Mutational analysis of a helical minibinder against parvalbumin

The starting design is a 73-residue minibinder that lays two helices against parvalbumin, a calcium-binding protein, here from a fish of the group Percomorphaceae.

Target sequence: MSLTSILSAEAIEKAVKDCEAPDSFCCKKFFKLCGLSSKTPTEVRKAFQILDDDNSGYIDESELEFFLQRFDPAARKLTEAEIKKFISAADDSDGKIGVEKFQAMVLS

Starting binder sequence: QEELEELLMYTHRQIRRTRKKIKEIEKSGGGNGYILRILKKILKKLEIIDERLHEELIILREIEKFEREINNQ

Co-folded model of the target and the binder:
Amino acid sequence: MSLTSILSAEAIEKAVKDCEAPDSFCCKKFFKLCGLSSKTPTEVRKAFQILDDDNSGYIDESELEFFLQRFDPAARKLTEAEIKKFISAADDSDGKIGVEKFQAMVLS
Amino acid sequence: QEELEELLMYTHRQIRRTRKKIKEIEKSGGGNGYILRILKKILKKLEIIDERLHEELIILREIEKFEREINNQ
Repeated sequence: MSLTSILSAEAIEKAVKDCEAPDSFCCKKFFKLCGLSSKTPTEVRKAFQILDDDNSGYIDESELEFFLQRFDPAARKLTEAEIKKFISAADDSDGKIGVEKFQAMVLS
Repeated sequence: QEELEELLMYTHRQIRRTRKKIKEIEKSGGGNGYILRILKKILKKLEIIDERLHEELIILREIEKFEREINNQ
């Protein structure tokens, strides 16, 4: 299952290009540029299920390292600073982002 | 190219599973240093494979990009 089933390839390309420099990633800006912030809660939950590749019910630091690569396999890895900011934006101290926190991040 | 992307995704999944197993063993007191050492060795090999797959994908993307630019001139 691919995120292009929900998001346009053009929007994904623009969002990934906007943050190609290390440490330039901002999750709220990325969600807006890729079009995810304009989707319904159902579509956002579908995107979470695609990102949660092993169906664990959460996204963790290891999955976040490869976050951009889920949208564009040639994209860079997130830096540790960017991963920590992502988790902090989810308001989650345990490093695991569930579907409800992910949806709140995207749609807020 | 599609096969390379699928292999990259598979490699990411294996890295995540291996890291999770290492953490579980370390939290439970670890007992068997031999198993932990093997898992860390596997993780290092997976990380090398990941880097090589990603580099190959980048190179293929750049070749396709240049070919497209030449054909459009």

The first binder helix runs from target Pro73 past Gln69 and Phe66 to an acidic patch that includes Asp53, Asp54, Glu63 and Glu65. The second lies along the target loop from Asp72 to Lys77. All structures are computed, and changes in binding reflect how a structure prediction model rates each interface, with nothing measured. Every candidate carries binder mutations and is made from, and compared with, the best design so far, called the template.

1. The first candidate, p.His54Ala, alters a second-helix histidine that rests on target Ala74 and hydrogen-bonds to the backbone of Ala74 and Ala75. The modelled interaction gets weaker. Alanine makes no lasting contact and the binder shifts, suggesting that the histidine anchors it to this loop.

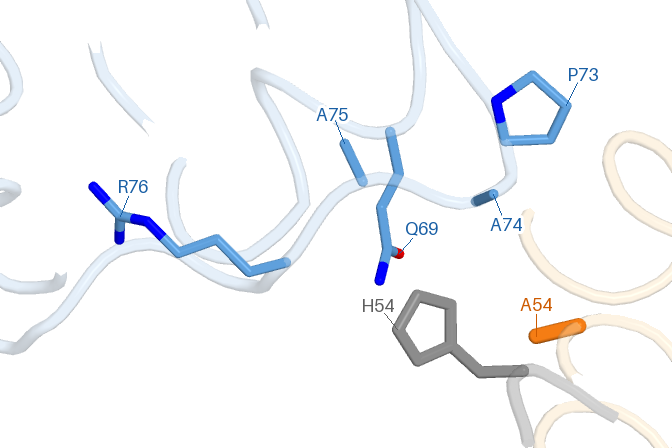
The p.His54Ala mutation near target Pro73, Ala74 and Ala75, with the old side chain gray, the new one orange and target residues blue. These views use one predicted model apiece and draw its polar contacts as dashes; only those that persist from model to model count as bonds in the text.

2. In p.Ile15Phe, the residue replaced is a first-helix isoleucine lying against target Phe66. The result is a weaker modelled interaction. Phenylalanine still meets Phe66, but binder Arg16 loses its salt bridges to target Asp54 and Glu63, so the larger ring may disturb its neighbours.

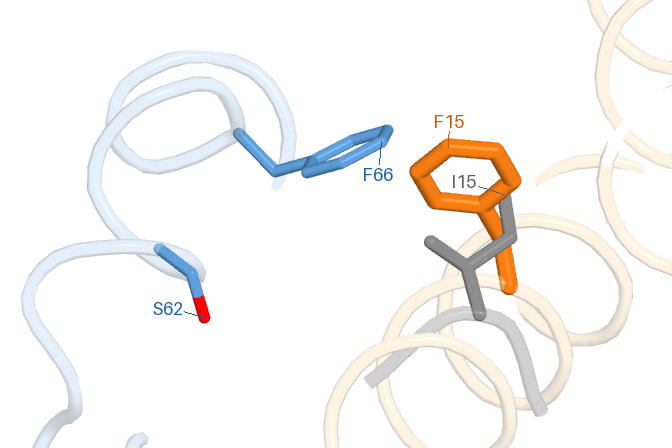
The p.Ile15Phe mutation beside target Ser62 and Phe66.

3. This candidate combines p.Leu8Val and p.Arg19Met on the first helix. Leu8 touches target Pro73, while Arg19 hydrogen-bonds to target Ser62 and pairs with Glu65. The modelled interaction weakens. Valine apparently falls short of Pro73, and methionine rests on Ser62 without the polar bonds; either change could be responsible.

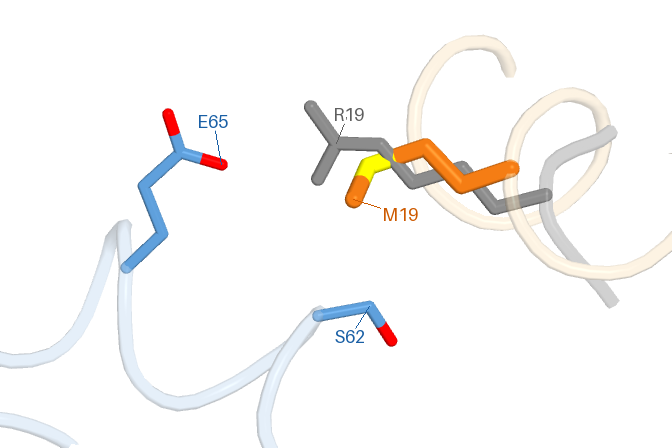
The p.Arg19Met mutation beside target Ser62 and Glu65.

4. Next come p.His12Met and p.Arg61Tyr. His12, on the first helix, contacts target Phe66 and hydrogen-bonds to Gln69; Arg61, on the second, pairs with target Asp72 and touches Ala74. The modelled interaction becomes far weaker, and the binder cannot be placed reliably. Removing polar links from both helices at once is a possible cause.

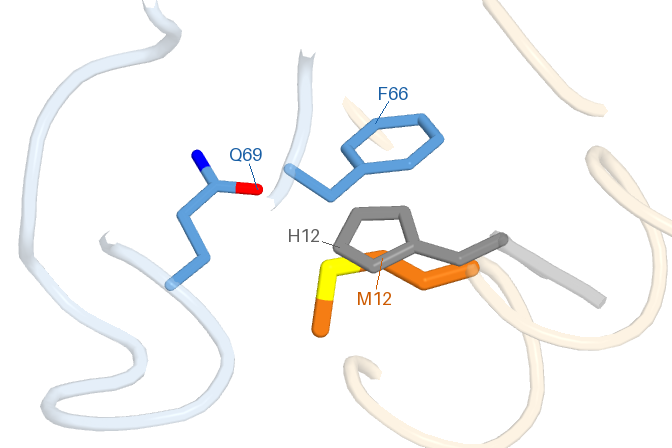
The p.His12Met mutation beside target Phe66 and Gln69.

5. With p.Leu8Ile and p.Arg61Glu, the side chains facing target Pro73 and Asp72 are exchanged. A weaker modelled interaction follows. Isoleucine loses steady contact with Pro73, and glutamate brings negative charge near Asp72. Lost packing and repulsion may both contribute.

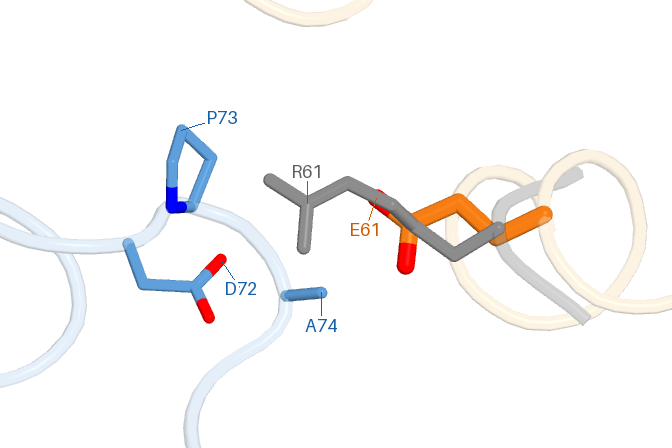
The p.Arg61Glu mutation near target Asp72, Pro73 and Ala74.

6. The mutation p.Arg16His replaces an arginine that touches target Ser62 and forms salt bridges with Asp54 and Glu63. The modelled interaction is about the same, and the template stays. Histidine hydrogen-bonds to Asp54 and lies against Glu63, which may make up for the lost ion pairs.

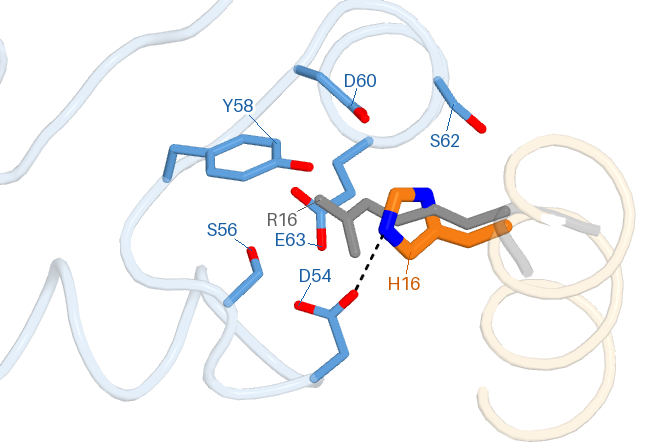
The p.Arg16His mutation among target Asp54, Ser62 and Glu63.

7. Here p.Arg17Lys accompanies p.Glu51Asp. Arg17 only grazes target Asp54, and Glu51, on the second helix, has no regular partner. Little changes in the modelled interaction. Lysine stays clear of the target, while aspartate pairs with target Lys77, a bridge that perhaps is too exposed to add much.

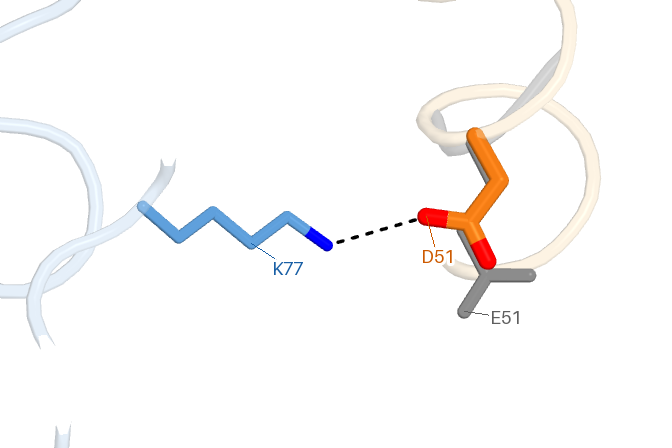
The p.Glu51Asp mutation beside target Lys77.

8. The mutations p.Lys20Leu and p.Ile58Ala affect residues that brush target Tyr58 and Ala74, respectively. Together they weaken the modelled interaction. Leucine skims target Asp60 and alanine remains marginally in touch with Ala74. These faint contacts explain little, though losing a positive charge near an acidic loop may matter.

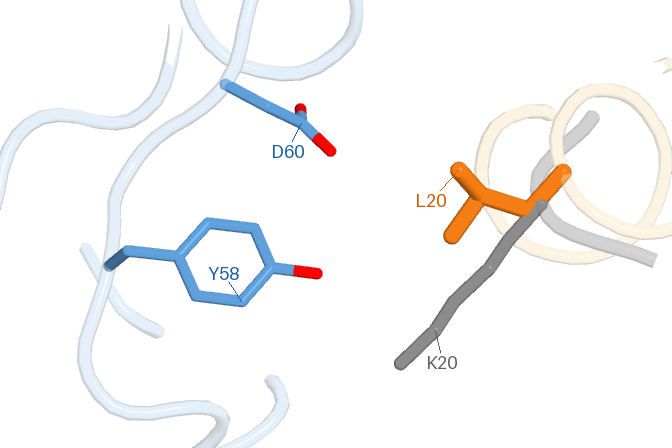
The p.Lys20Leu mutation near target Tyr58 and Asp60.

9. This candidate carries p.Glu5Arg, p.Arg19Ala, p.Lys20Glu and p.Ile58Pro. The original residues meet the target at Pro73, at Ser62 and Glu65, and lightly at Tyr58 and Ala74, in that order. The modelled interaction is much weaker, with no dependable placement. Proline may disrupt the second helix and Glu20 may be repelled by the acidic patch, but neither effect is isolated.

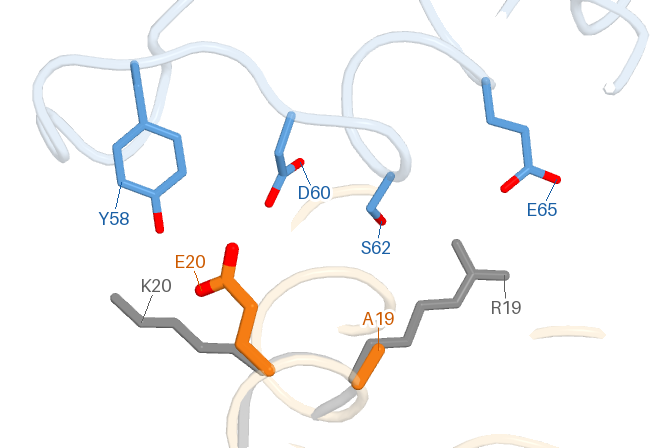
The p.Arg19Ala and p.Lys20Glu mutations, overlaid on the template's pose, near target Tyr58, Asp60, Ser62 and Glu65.

10. Another combination is p.Glu5Pro, p.Arg19Phe, p.Asp50Glu and p.Leu57Lys. Glu5 touches target Pro73, Arg19 engages Ser62 and Glu65, Asp50 pairs with Lys77, and Leu57 covers Pro73 and Ala74. The modelled interaction weakens sharply, leaving the binding mode uncertain. A helical proline and a lysine facing a nonpolar surface are plausible liabilities.

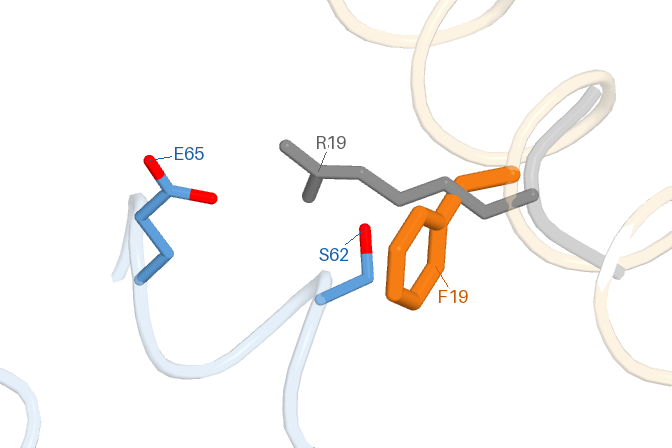
The p.Arg19Phe mutation, overlaid on the template's pose, near target Ser62 and Glu65.

11. In p.Tyr10Phe, a hydroxyl is removed from a first-helix residue with no persistent target contact. The modelled interaction is essentially unchanged. Phenylalanine likewise stays out of the interface, which probably explains the indifference.

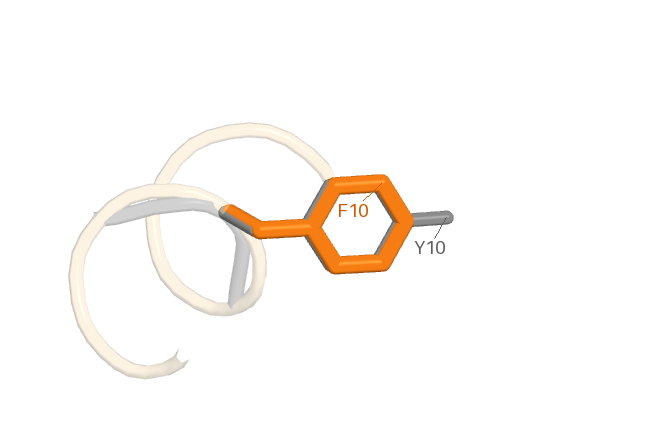
The p.Tyr10Phe mutation, with no target residue near enough to draw.

12. The mutation p.Ile58Val shortens a side chain that just reaches target Ala74. The modelled interaction holds level, so the template is retained. Valine settles against Ala74 as binder Leu57 loses that contact, apparently an even exchange.

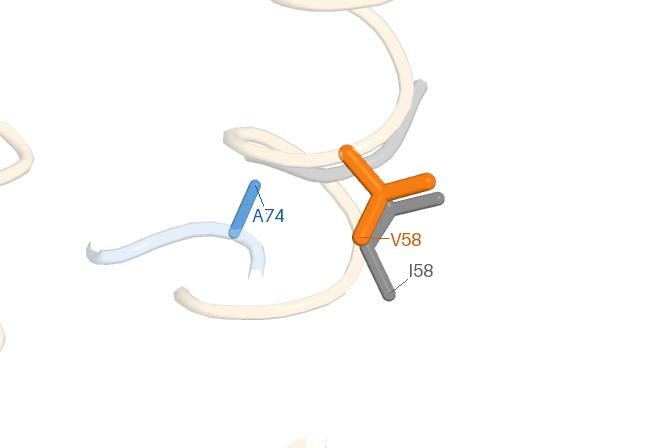
The p.Ile58Val mutation beside target Ala74.

13. Pairing p.Leu8Ile with p.Arg19Val changes the leucine on target Pro73 and the arginine bonded to Ser62 and Glu65. The modelled interaction comes out weaker. Valine touches Ser62 without polar bonds, and isoleucine again misses Pro73. Every β-branched replacement of Leu8 has lost this contact, suggesting that leucine's shape matters, although none is tested alone.

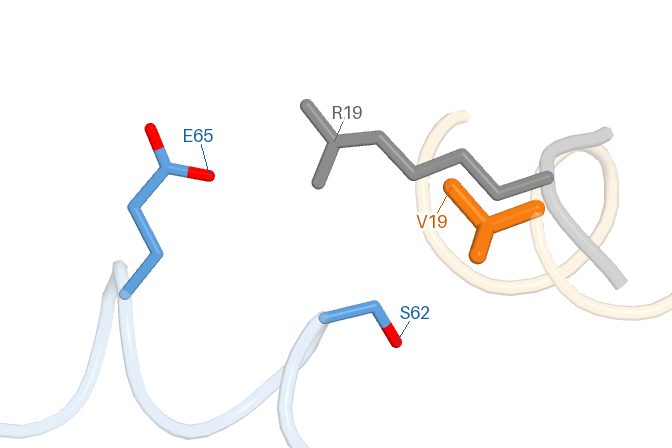
The p.Arg19Val mutation beside target Ser62 and Glu65.

14. The next candidate joins p.Met9Phe on the first helix with p.Glu47Arg on the second. Met9 grazes target Asp53, Gln69 and Arg70, and Glu47 has no stable contact. The modelled interaction gets stronger, and this candidate becomes the template. Phenylalanine lies against target Arg70, and arginine forms a salt bridge with Glu65. Aromatic rings suit arginine side chains and positive charge suits an acidic surface, so both may help.

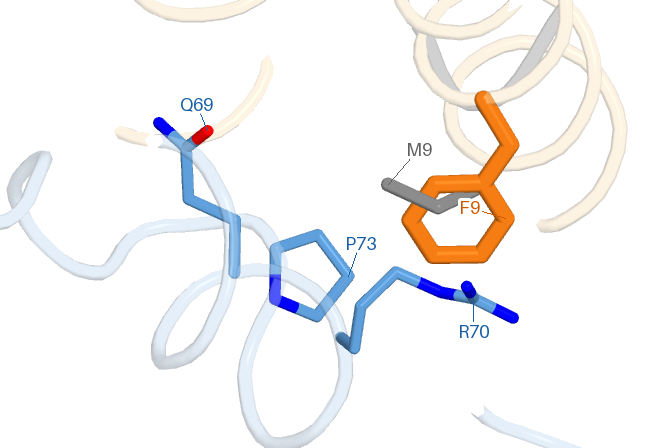
The p.Met9Phe mutation near target Gln69, Arg70 and Pro73.

15. In this template Lys20 forms a salt bridge with target Asp60, and p.Lys20Arg preserves its charge. The modelled interaction strengthens, and the mutation is carried forward. Arginine keeps the bridge and also rests on target Tyr58, while binder Arg17 gains a bridge to Asp54. The flat guanidinium group probably serves the acid and the aromatic ring together better than lysine can.

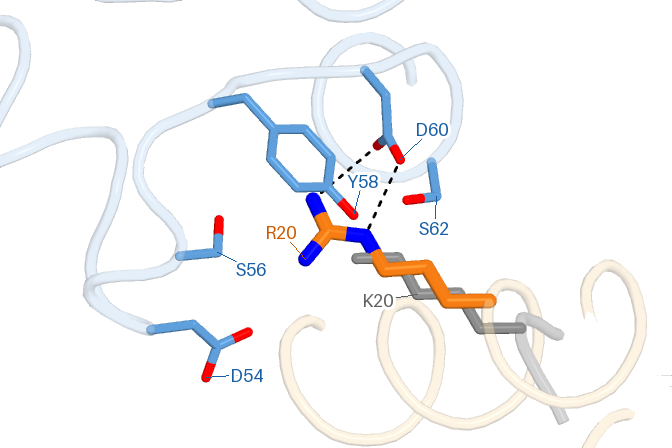
The p.Lys20Arg mutation among target Asp54, Ser56, Tyr58, Asp60 and Ser62.

16. The mutation p.His12Gln replaces the histidine that touches target Phe66 and hydrogen-bonds to Gln69. No appreciable change appears in the modelled interaction, and the template stands. Glutamine preserves both contacts, so its amide seems an adequate substitute for the ring.

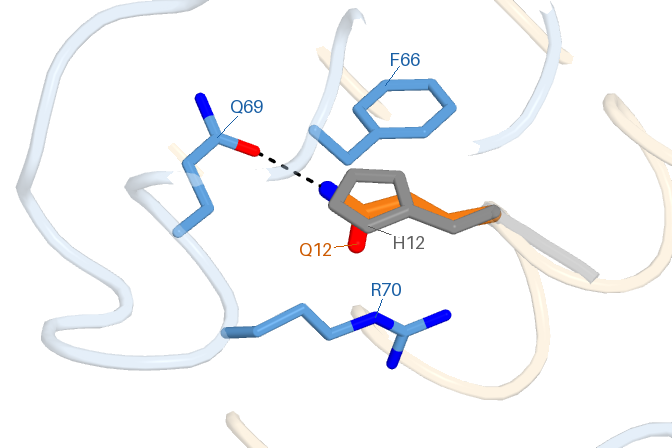
The p.His12Gln mutation near target Phe66, Gln69 and Arg70.

17. This candidate unites p.Glu5Ile, p.His12Gln, p.Arg19Met and p.Ile58Val. In the template, Glu5 touches target Pro73, His12 meets Phe66 and Gln69, Arg19 touches Ser62 and pairs with Glu61 and Glu65, and Ile58 rests on Ala74. The modelled interaction grows stronger, and all these mutations enter the template. Ile5 gives Pro73 a nonpolar partner, Gln12 hydrogen-bonds to Arg70 as well as Gln69, Met19 lies on Ser62, and Val58 keeps Ala74. No single mutation can be credited, but the salt bridges of Arg19 appear dispensable here.

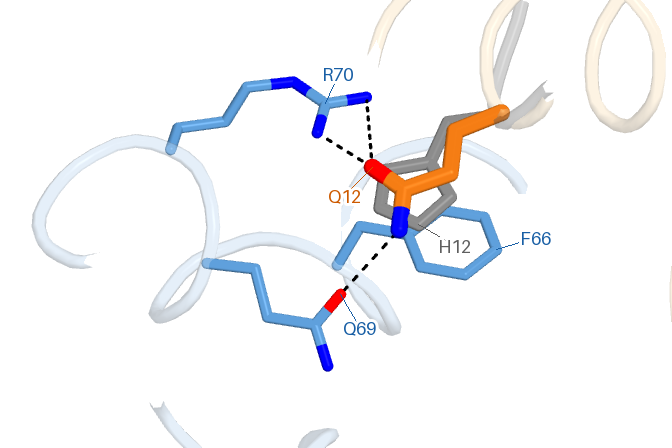
The p.His12Gln mutation in this combination, beside target Phe66, Gln69 and Arg70.

18. With p.Arg61Leu, the arginine that pairs with target Asp72 and touches Ala74 is replaced. The modelled interaction stays much as it was, and the mutation is not kept. Leucine only brushes Ala74, while binder Leu57 replaces Leu8 against target Pro73. The salt bridge therefore seems to contribute little, or its loss is offset.

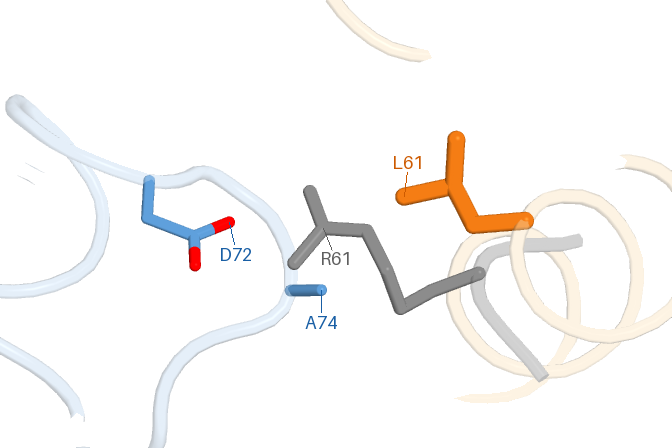
The p.Arg61Leu mutation near target Asp72 and Ala74.

19. Here the mutations are p.Ile5Ala, p.Arg16Trp, p.Glu51Arg and p.Arg61Glu. Ile5 touches target Pro73; Arg16 pairs with Asp53, Asp54 and Glu63; Glu51 now pairs with Lys77; and Arg61 pairs with Asp72. The modelled interaction is markedly weaker. Alanine still meets Pro73, and tryptophan spreads over Asp53, Ser62, Glu63 and Phe66 and hydrogen-bonds to Asp54. However, Arg51 has no partner and Glu61 sits near the similarly charged Asp72. The combined loss of charge pairing probably outweighs the added packing.

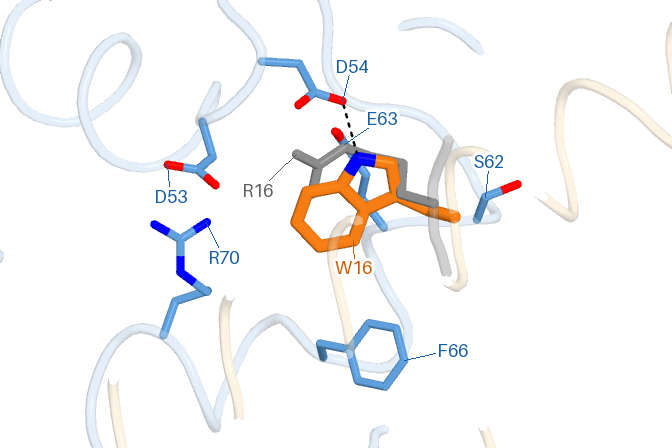
The p.Arg16Trp mutation among target Asp53, Asp54, Ser62, Glu63, Phe66 and Arg70.

The best design overall is candidate 17, which carries p.Glu5Ile, p.Met9Phe, p.His12Gln, p.Arg19Met, p.Lys20Arg, p.Glu47Arg and p.Ile58Val. Its interface is predicted with confidence, and its modelled interaction is far stronger than that of the starting design.

Final binder sequence: QEELIELLFYTQRQIRRTMRKIKEIEKSGGGNGYILRILKKILKKLRIIDERLHEELVILREIEKFEREINNQ

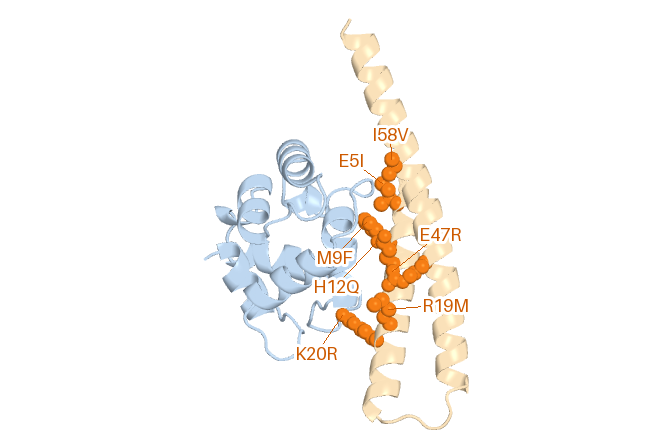
The whole final complex, with the target pale blue, the binder pale orange and side chains that differ from the start shown as orange spheres.

The predictions favor a binder that meets the target's acidic patch with positive charge. Arg20, against target Tyr58 and Asp60, is the best-supported gain; binder arginines 13, 16 and 17 serve Asp53, Asp54 and Glu63, and Arg47 serves Glu65. Position 16 also tolerates histidine, and position 19 can be methionine. Further along the first helix, the favored arrangement has Ile15 on target Phe66, a hydrogen-bonding glutamine or histidine at 12 facing Gln69, Phe9 on Arg70, and Ile5 and Leu8 on Pro73. On the second helix, His54 holds the backbone of target Ala74 and Ala75, valine or isoleucine at 58 covers Ala74, and acids at 50 and 51 face Lys77.

The predictions disfavor alanine at binder position 54 and phenylalanine at 15. With less certainty, because these appear only in combinations, they also argue against β-branched residues at 8, nonpolar or acidic residues at 20, glutamate at 61 beside target Asp72, and proline within either helix.